Tuning an antibody against an AGAP004197-PA-like protein

A valine at the start of a short helix sits in the middle of this binding site. The starting antibody meets it in two ways, with a hydrogen bond between backbones and with hydrophobic side chains. The valine belongs to an AGAP004197-PA-like protein from Protostomia, and the sequence used here may be just one domain of that protein.

Target: MLHRKADIALIGLAVMGQNLILNMDSKGFVVCAYNRTVDKVTHFLENEAKGTNIIGASSLQDMVNKLKKPRKIMMLVKGKRNVGQHVRAGSIGP

Starting antibody Fv: VH: EVQLVESGGDLVKPGGSLKLSCAASRFTFSDYKMSWVRQTPDKRLEWVATILKSGIYKYYPDSVKGRFTISRDNAKNTLYLQMSSLRSEDTAMYYCARRDDTGLPYWGQGTSVTVSS VL: DVVMTQTPLSLPVSLGDQASISCRSSQSVADSEGTNYLHWYLQKPGQSPKVLMYKASNRFSGVSDRFSGSGSGTDFTLKISRVEAEDLGVYFCSQDLQLPFTFGAGTKLELK

Predicted structure:
């Protein structure tokens, strides 16, 4: 059980989002996962992410609170054949 | 069939602390998410906390965040709610409930908490 | 927060009447796949709440087919085709799509 702050947050738990989060975890990053639909986060944490260091967020504010500074956030917006077309990294103040 | 029995409700003063328990039986407790829901004197329902199967992940509304802690002991089939910094608006019947994809299908009988000077 | 608004708050009926209860949410309670995370609970006098309907239109196990649920997105309706004495109590809708989970204020189904 890890309690350290996350290195990066990913928003969006479709297949690509899950795979990116799991890959980052396998390389030693602490990843915070968020999705508007809470069942997608809780299902992911208890199943695909079981035994990992992945952190779930309950809201966007909770996600920000769980991130190291400078805060890095990746947004994966589901499209037809494109995911991850909205990527943003950097510090989010305050 | 499913059985949930809350206990530990009491009369407490504002600023006080109280720990509620919920004894679970007749199902595999560790396979289920659990929640606390309260019913205020005006009969409205308010979600208070949810804990996932492992006990690691916990969720709260802003009204209780930082004051209440949900926990579980899967070896003892028991759910807990530690309440601190209690306020008069925390006065309610507190229900423990089992959560799944149908919502909250099973609730206990409740335990009464009164916060009064 | 998703605010759940029930109407009416009190519904007086005679036994055998049809009853209809409305629940409106301030935001859609449907996920991206169209699943409505809207549930109905019944609290009979002196009892704790029990789930009646889940995901808008599905009856929970043991619930009479006199109950039906409909609607999507933000507007939902629970109907009782022929009210029986065992149906009396307070009906709550709730959403658990997103945090915080929220409930309507309740509709009290009571005899005239």
């Amino acid at each position: 059980m890890l309690h350290r702050k996350a290195d990066i947050a990913l928003i969006g738990l479709a297949v690509m989002g899950q795979n990116l989060i799991l890959n980052m975890d396998s390389k030693g990053f602490v990843v915070c996962a968020y999705n508007r639909t809470v069942d997608k986060v809780t299902h992911f944490l208890e199943n695909e992410a079981k035994g990992t260091n992945i952190i779930g967020a309950s809201s966007l504010q909770d996600m920000v609170n769980k991130l190291k500074k400078p805060r890095k956030i990746m947004m994966l917006v589901k499209g037809k054949r494109n995911v991850g077309q909205h990527v943003r990294a950097g510090s989010i103040g305050p | 069939e499913v059985q949930l029995v809350e206990s530990g409700g009491d009369l407490v003063k504002p600023g006080g602390s109280l720990k509620l328990s919920c004894a679970a039986s007749r199902f595999t407790f560790s396979d289920y998410k659990m929640s606390w829901v309260r019913q205020t004197p005006d009969k409205r329902l308010e979600w208070v906390a949810t804990i996932l199967k492992s006990g690691i992940y916990k969720y709260y509304p802003d009204s209780v965040k930082g004051r209440f802690t949900i926990s579980r002991d899967n070896a003892k089939n028991t759910l807990y709610l530690q309440m601190s910094s209690l306020r008069s608006e925390d006065t309610a019947m507190y229900y423990c409930a089992r959560r799944d994809d149908t919502g909250l299908p099973y609730w206990g009988q409740g335990t009464s908490v009164t916060v009064s000077s | 927060d998703v605010v759940m608004t029930q109407t009416p708050l009190s519904l007086p009926v005679s036994l055998g009447d049809q009853a209809s209860i409305s629940c409106r949410s301030s935001q859609s309670v449907a996920d991206s796949e169209g699943t409505n995370y809207l549930h109905w609970y019944l609290q009979k006098p002196g009892q704790s709440p029990k789930v009646l309907m889940y995901k808008a239109s599905n009856r929970f196990s043991g619930v009479s087919d006199r109950f039906s649920g409909s609607g999507s997105g933000t507007d939902f309706t629970l109907k009782i085709s022929r009210v029986e004495a065992e149906d009396l109590g307070v009906y709550f809708c709730s959403q658990d799509l997103q945090l915080p989970f929220t409930f309507g204020a309740g509709t009290k189904l009571e005899l005239k």

Every structure and binding effect described here comes from computation, and none has been measured. Antibody residues are labelled VH or VL, and residues without that label belong to the target. Numbering runs sequentially along each chain.

The valine is Val38, and the site stretches from Arg36 and Thr37 along the helix past Asp39, Thr42 and Glu46, with Ile54 and Ser58 nearby. CDR-L3 covers the Val38 end and CDR-H2 the Glu46 end. Each candidate makes one swap in the current lead, the best design so far, and is compared with it.

(1) The first swap is VL Y37G, and predicted binding holds. VL Tyr37, in CDR-L1, rests against Asp39, whereas glycine has no side chain and makes no lasting contact. Losing a whole aromatic ring at so little cost suggests that this packing contributes little. The starting design remains the lead.

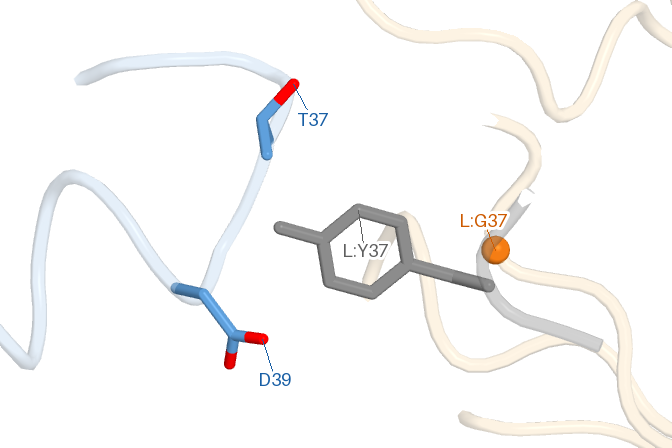
VL Y37G beside target Thr37 and Asp39, with the old side chain in gray, the new residue in orange and target residues in blue. Each close-up shows one of several predicted models, with close polar atoms joined by dashes; only those that persist from model to model count as bonds in the text.

(2) Relative to the current lead, VL L97P is predicted to strongly disfavor complex formation. VL Leu97, in CDR-L3, lies against Thr37 and forms the backbone hydrogen bond with Val38. With proline, the antibody cannot be placed reliably, so there are no new contacts to inspect. Proline restricts backbone geometry and may distort the loop that makes this bond. The swap is dropped.

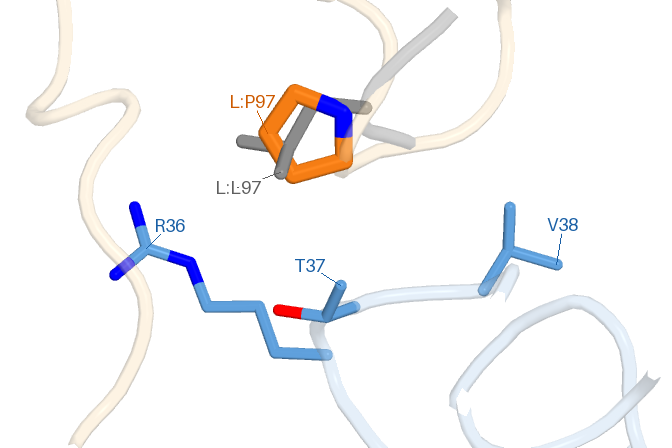
VL L97P with target Arg36, Thr37 and Val38.

(3) With VH K33S in place, the antibody is expected to bind about as well as before. VH Lys33, in CDR-H1, hydrogen bonds to Thr42, while the shorter serine has no steady partner. Elsewhere, VH Ser54 gains a backbone hydrogen bond to Glu46, which may offset the loss. The lead keeps its lysine.

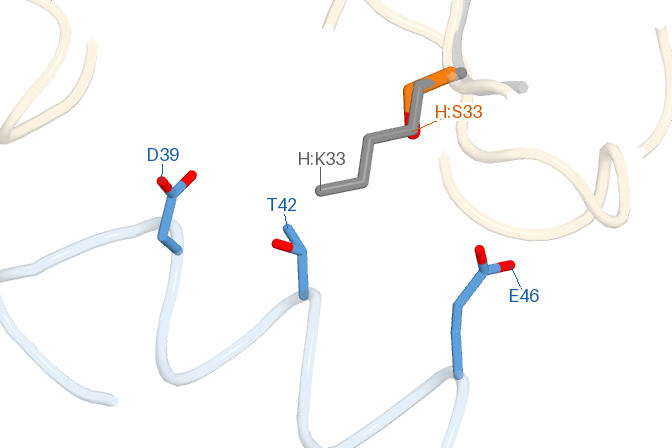
VH K33S near target Asp39, Thr42 and Glu46.

(4) The computed affinity of the VH I56T variant comes out about even with the lead. This position is in CDR-H2, but neither isoleucine nor the more polar threonine keeps in touch with the target. A residue can belong to a binding loop without taking part in the interface, which probably explains the tie. Isoleucine stays.

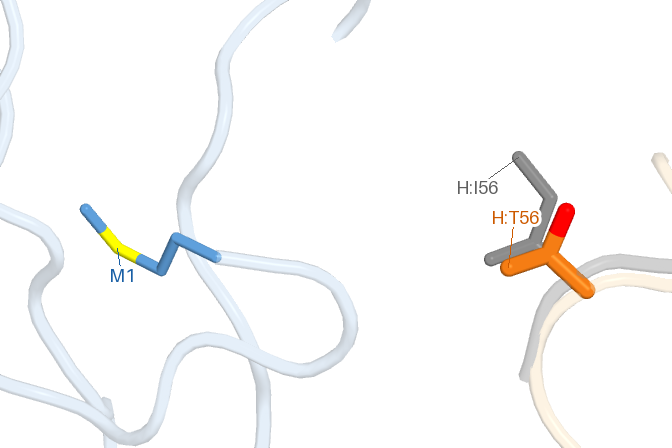
VH I56T shown with target Met1.

(5) Next is VL L97F, and modelled binding worsens. Where leucine fits against Thr37 and holds its backbone to Val38, phenylalanine yields no trustworthy arrangement of the complex. A large, rigid ring may be hard to accommodate so close to the target's backbone, though no contacts are available to confirm that. The lead is unchanged.

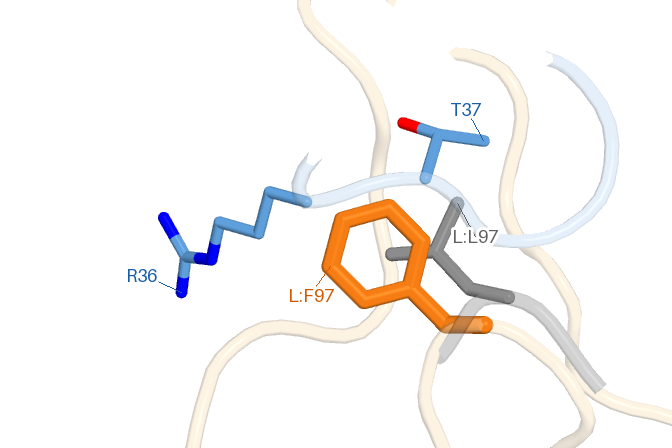
VL L97F beside target Arg36 and Thr37.

(6) VL L97S seems, in the model, to leave complex formation unaffected. Serine gives up leucine's packing against Thr37 but preserves the backbone bond to Val38. Meanwhile, VL Asp31 gains contact with Thr37 and Lys40, including a salt bridge to the lysine, and VL Gln98 loses its hydrogen bond to Arg36. The gains and losses may roughly cancel, and the swap is not kept.

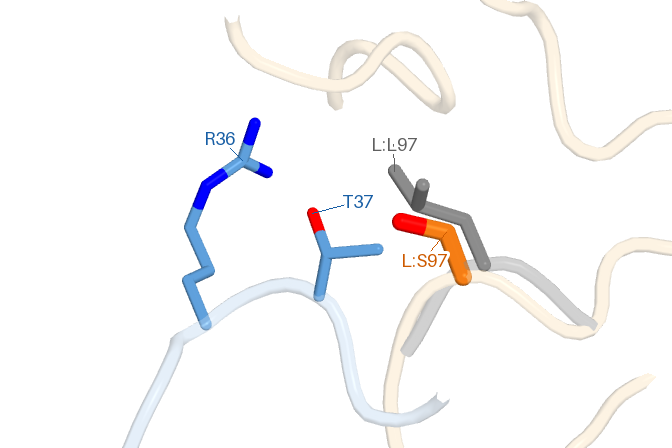
VL L97S beside target Arg36 and Thr37.

(7) With VL L97I in place, the antibody is predicted to bind better. Isoleucine retains the Thr37 packing and the Val38 backbone bond, and it also touches Arg36. It has the same atoms as leucine but branches closer to the backbone, so the benefit plausibly comes from shape or from a steadier loop. This candidate becomes the current lead.

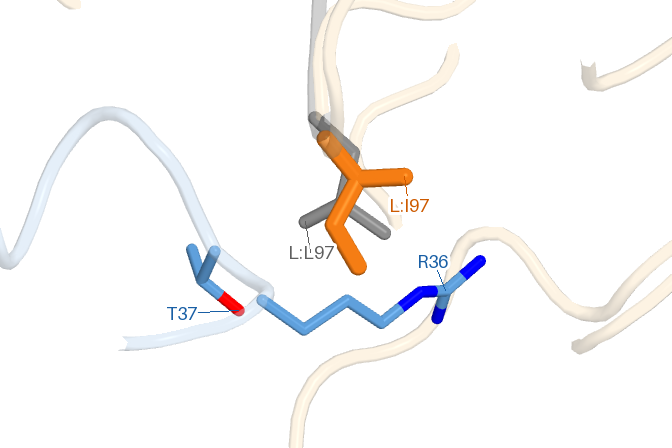
VL L97I beside target Arg36 and Thr37.

(8) Set against the new lead, the VL S28T variant comes out level in predicted affinity. VL Ser28, in CDR-L1, makes a backbone hydrogen bond to Arg36, and threonine does the same. An extra methyl group would not be expected to matter much to a bond made through the main chain. Serine stays.

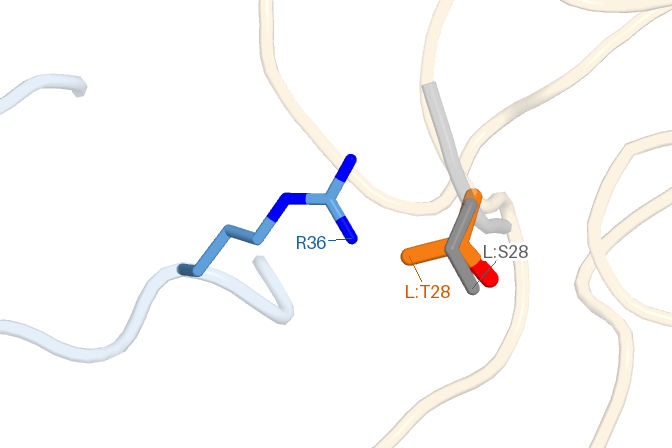
VL S28T with target Arg36.

(9) The swap here is VL E33A, and computed binding holds. VL Glu33, also in CDR-L1, forms a salt bridge with Lys78, while alanine has no persistent contact. Charged groups must give up some water to pair, so a salt bridge can be worth little overall, as this one appears to be. The lead does not change.

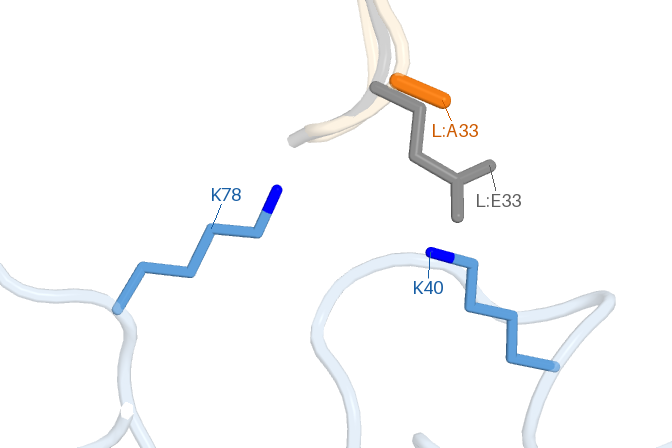
VL E33A with target Lys40 and Lys78.

(10) Relative to the lead, VL I97E is predicted to make little difference to complex formation. Glutamate keeps the Thr37 packing and Val38 backbone bond, adds a hydrogen bond to Thr37, and replaces packing against Arg36 with a salt bridge. VL Ala30 gains a backbone bond to Arg36, and VL Asp31 meets Thr37. However, VL Ser28 and VL Gln98 lose their bonds to Arg36, and VH Arg99 loses its salt bridge to Asp39. It looks like an even trade, and isoleucine stays.

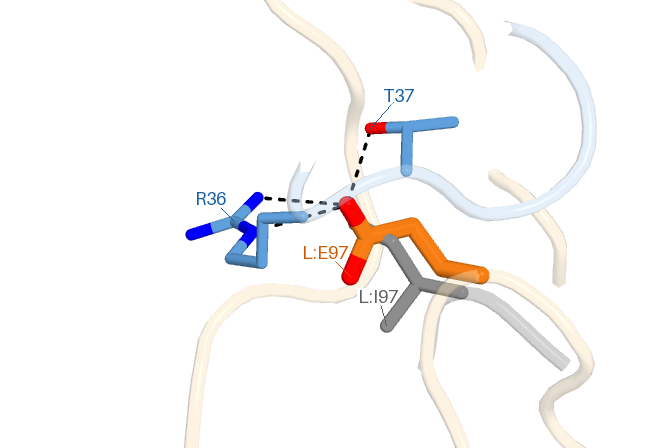
VL I97E beside target Arg36 and Thr37.

(11) With VH K33H in place, the modelled antibody binds better. In the lead, VH Lys33 has a salt bridge to Asp39 and a hydrogen bond to Thr42, yet histidine only grazes Glu46. CDR-H2 changes too: VH Ser54 gains a hydrogen bond to Glu46 and VH Tyr57 settles against that residue, while VH Lys53 loses its backbone bond to it. The benefit may therefore be indirect, through a better seating of the neighboring loop. The swap joins VL L97I in the lead.

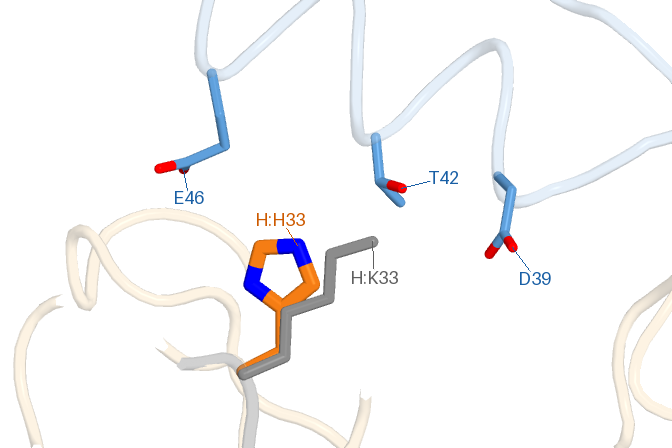
VH K33H near target Asp39, Thr42 and Glu46.

(12) The predicted affinity of the VH Y57S variant falls behind the current lead. The tyrosine ring in CDR-H2 lies across Leu45 and Glu46, whereas serine hardly reaches Leu45. VH His33 makes closer contact with Glu46, but this apparently cannot replace the broad surface that the ring covers. Tyrosine is retained.

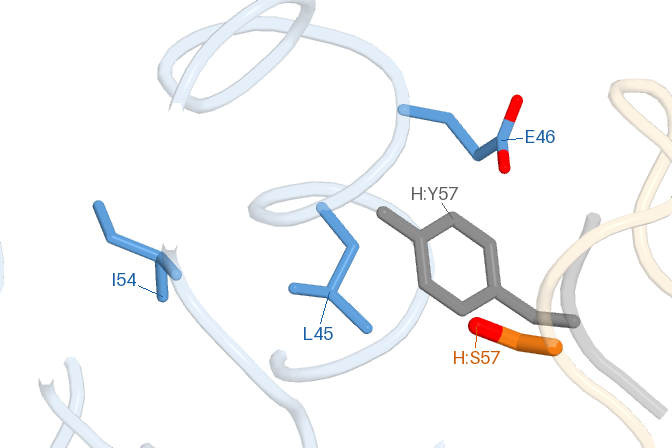
VH Y57S with target Leu45, Glu46 and Ile54.

(13) Now comes VL L99F, and predicted binding improves. VL Leu99, in CDR-L3, sits against Val38 and Ser58, and phenylalanine has the same partners. Its larger, flatter side chain probably fills the space beside the valine more completely, enough to outweigh the loss of contact between VH Tyr59 and Thr42. The swap is carried forward with VL L97I and VH K33H.

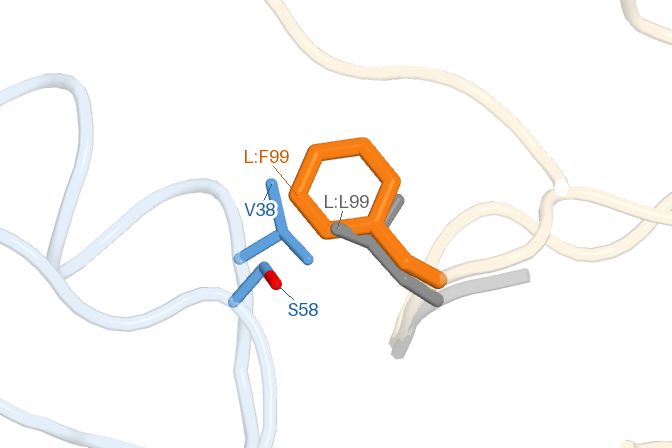
VL L99F beside target Val38 and Ser58.

(14) Relative to this lead, VL I97L seems to disfavor complex formation in the model. The swap restores the original leucine, which now matches isoleucine's contacts with Arg36, Thr37 and Val38. Simply touching Arg36 therefore cannot explain isoleucine's advantage. The visible difference is that VL Asp31 loses the salt bridge to Lys40 that it has in the lead, hinting that side-chain shape here affects the adjacent loop. Isoleucine stays.

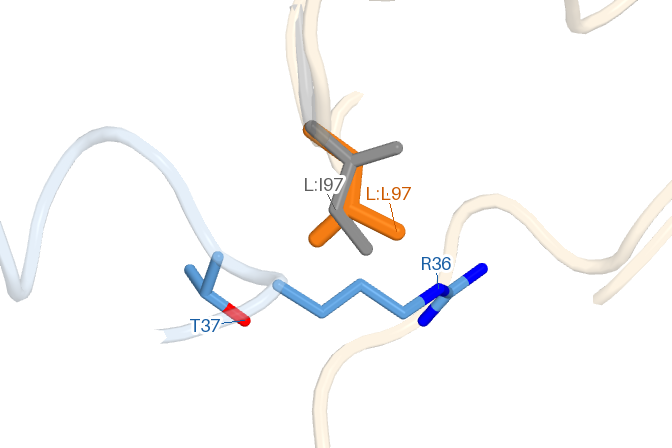
VL I97L beside target Arg36 and Thr37.

(15) With VL Y37R in place, the antibody is expected to bind less well. Arginine exchanges tyrosine's packing against Thr37 and Asp39 for a salt bridge to Asp39, while the bridge from VL Asp31 to Lys40 disappears. Since glycine is tolerated here in the starting design, lost packing is unlikely to be the whole story. A long, positive side chain may instead upset the nearby charge pairing. The lead keeps tyrosine.

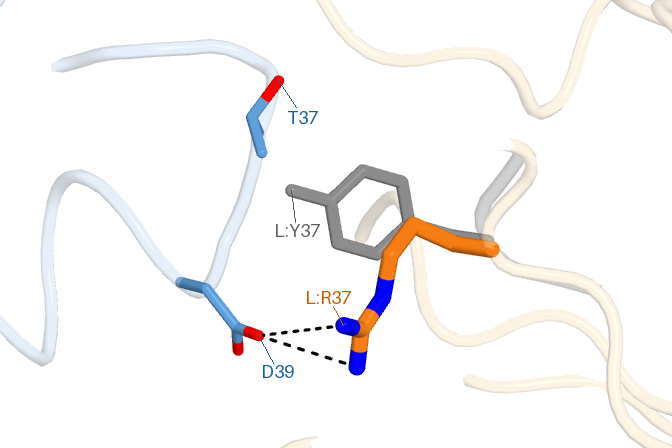
VL Y37R beside target Thr37 and Asp39.

(16) The computed affinity of the VH H33E variant comes out far behind the lead. Histidine brushes Thr42 and Glu46, and glutamate brushes only Thr42. VH Lys53 regains its backbone bond to Glu46 and VH Tyr59 its contact with Thr42, while VL Asp31 loses its bridge to Lys40. These shifts do not readily explain so large a drop. A likelier cause is repulsion, since the swap puts a negative charge near Asp39 and Glu46. Histidine stays.

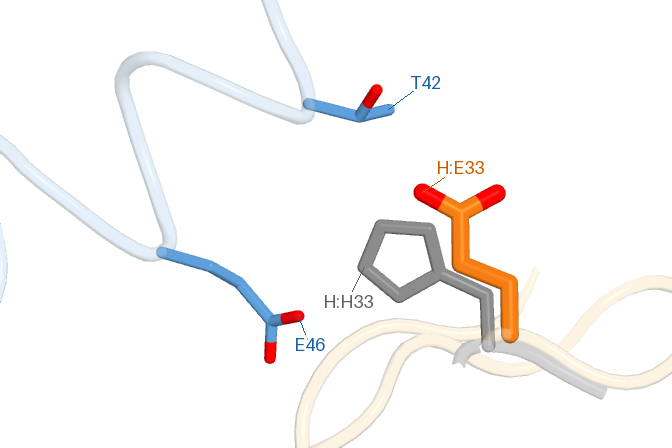
VH H33E near target Thr42 and Glu46.

(17) The next swap is VL F99V, and modelled binding worsens sharply. Phenylalanine spans Val38 and Ser58, but the short valine reaches only Val38. Together with the leucine comparison, this suggests that hydrophobic character alone is insufficient and that the position also needs size and reach. Phenylalanine is retained.

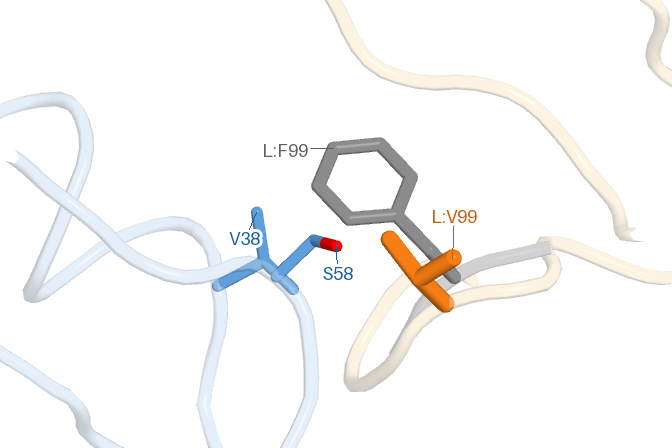
VL F99V beside target Val38 and Ser58.

(18) Relative to the lead, VH S54Y is predicted to disfavor complex formation. VH Ser54, in CDR-H2, hydrogen bonds to Glu46 through both backbone and side chain. Tyrosine gives up those bonds, leaning against Glu46 and Lys50 and hydrogen bonding to the lysine instead. The extra surface seems a poor exchange for serine's close polar fit, and the swap is dropped.

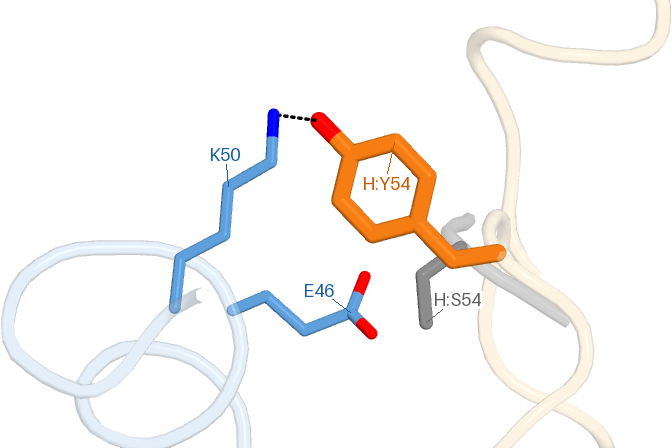
VH S54Y with target Glu46 and Lys50.

The best design overall is candidate 13, which combines VH K33H, VL L97I and VL L99F. It is predicted to bind far better than the starting antibody, although confidence in its modelled interface is only moderate.

Final design: VH: EVQLVESGGDLVKPGGSLKLSCAASRFTFSDYHMSWVRQTPDKRLEWVATILKSGIYKYYPDSVKGRFTISRDNAKNTLYLQMSSLRSEDTAMYYCARRDDTGLPYWGQGTSVTVSS VL: DVVMTQTPLSLPVSLGDQASISCRSSQSVADSEGTNYLHWYLQKPGQSPKVLMYKASNRFSGVSDRFSGSGSGTDFTLKISRVEAEDLGVYFCSQDIQFPFTFGAGTKLELK

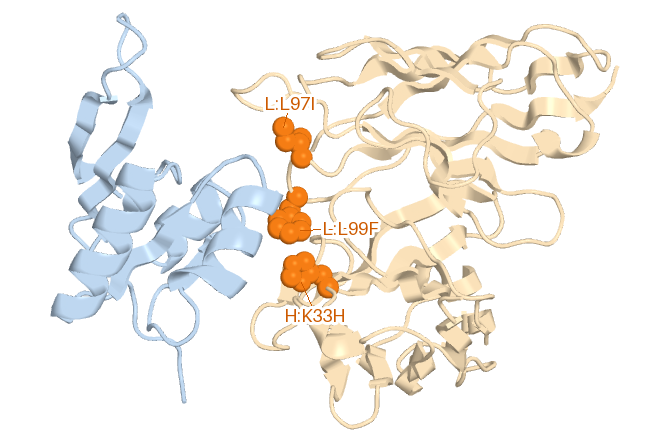
The whole final complex, with the target in pale blue, the antibody in pale orange and the side chains that differ from the start as orange spheres.

So what does this target want from a binder? Around Val38, the predictions favor a closely fitted, hydrophobic CDR-L3. VL Phe99 spans Val38 and Ser58, VL Phe101 adds packing against the valine, and VL Ile97 bonds to its backbone while resting on Arg36 and Thr37. Isoleucine does best of the residues tried at VL 97, though serine and glutamate are tolerated in the designs where they appear.

Toward Glu46, the predictions favor an aromatic ring at VH 57, a small hydrogen-bonding serine at VH 54 and histidine at VH 33, whose effect looks indirect. The final model also pairs VH Arg99 with Asp39 and VL Asp31 with Lys40. The latter bridge vanishes in several candidates with weaker predicted binding, but neither pair is tested by swapping its own residues. The swaps tried at VH 56, VL 28 and VL 33 make little predicted difference.

The predictions argue most strongly against proline at VL 97, valine at VL 99 and glutamate at VH 33. They also disfavor phenylalanine at VL 97, arginine at VL 37, a bulky ring at VH 54 and removal of the ring at VH 57. On this surface, a new salt bridge or a larger side chain has to be weighed against the contacts it displaces.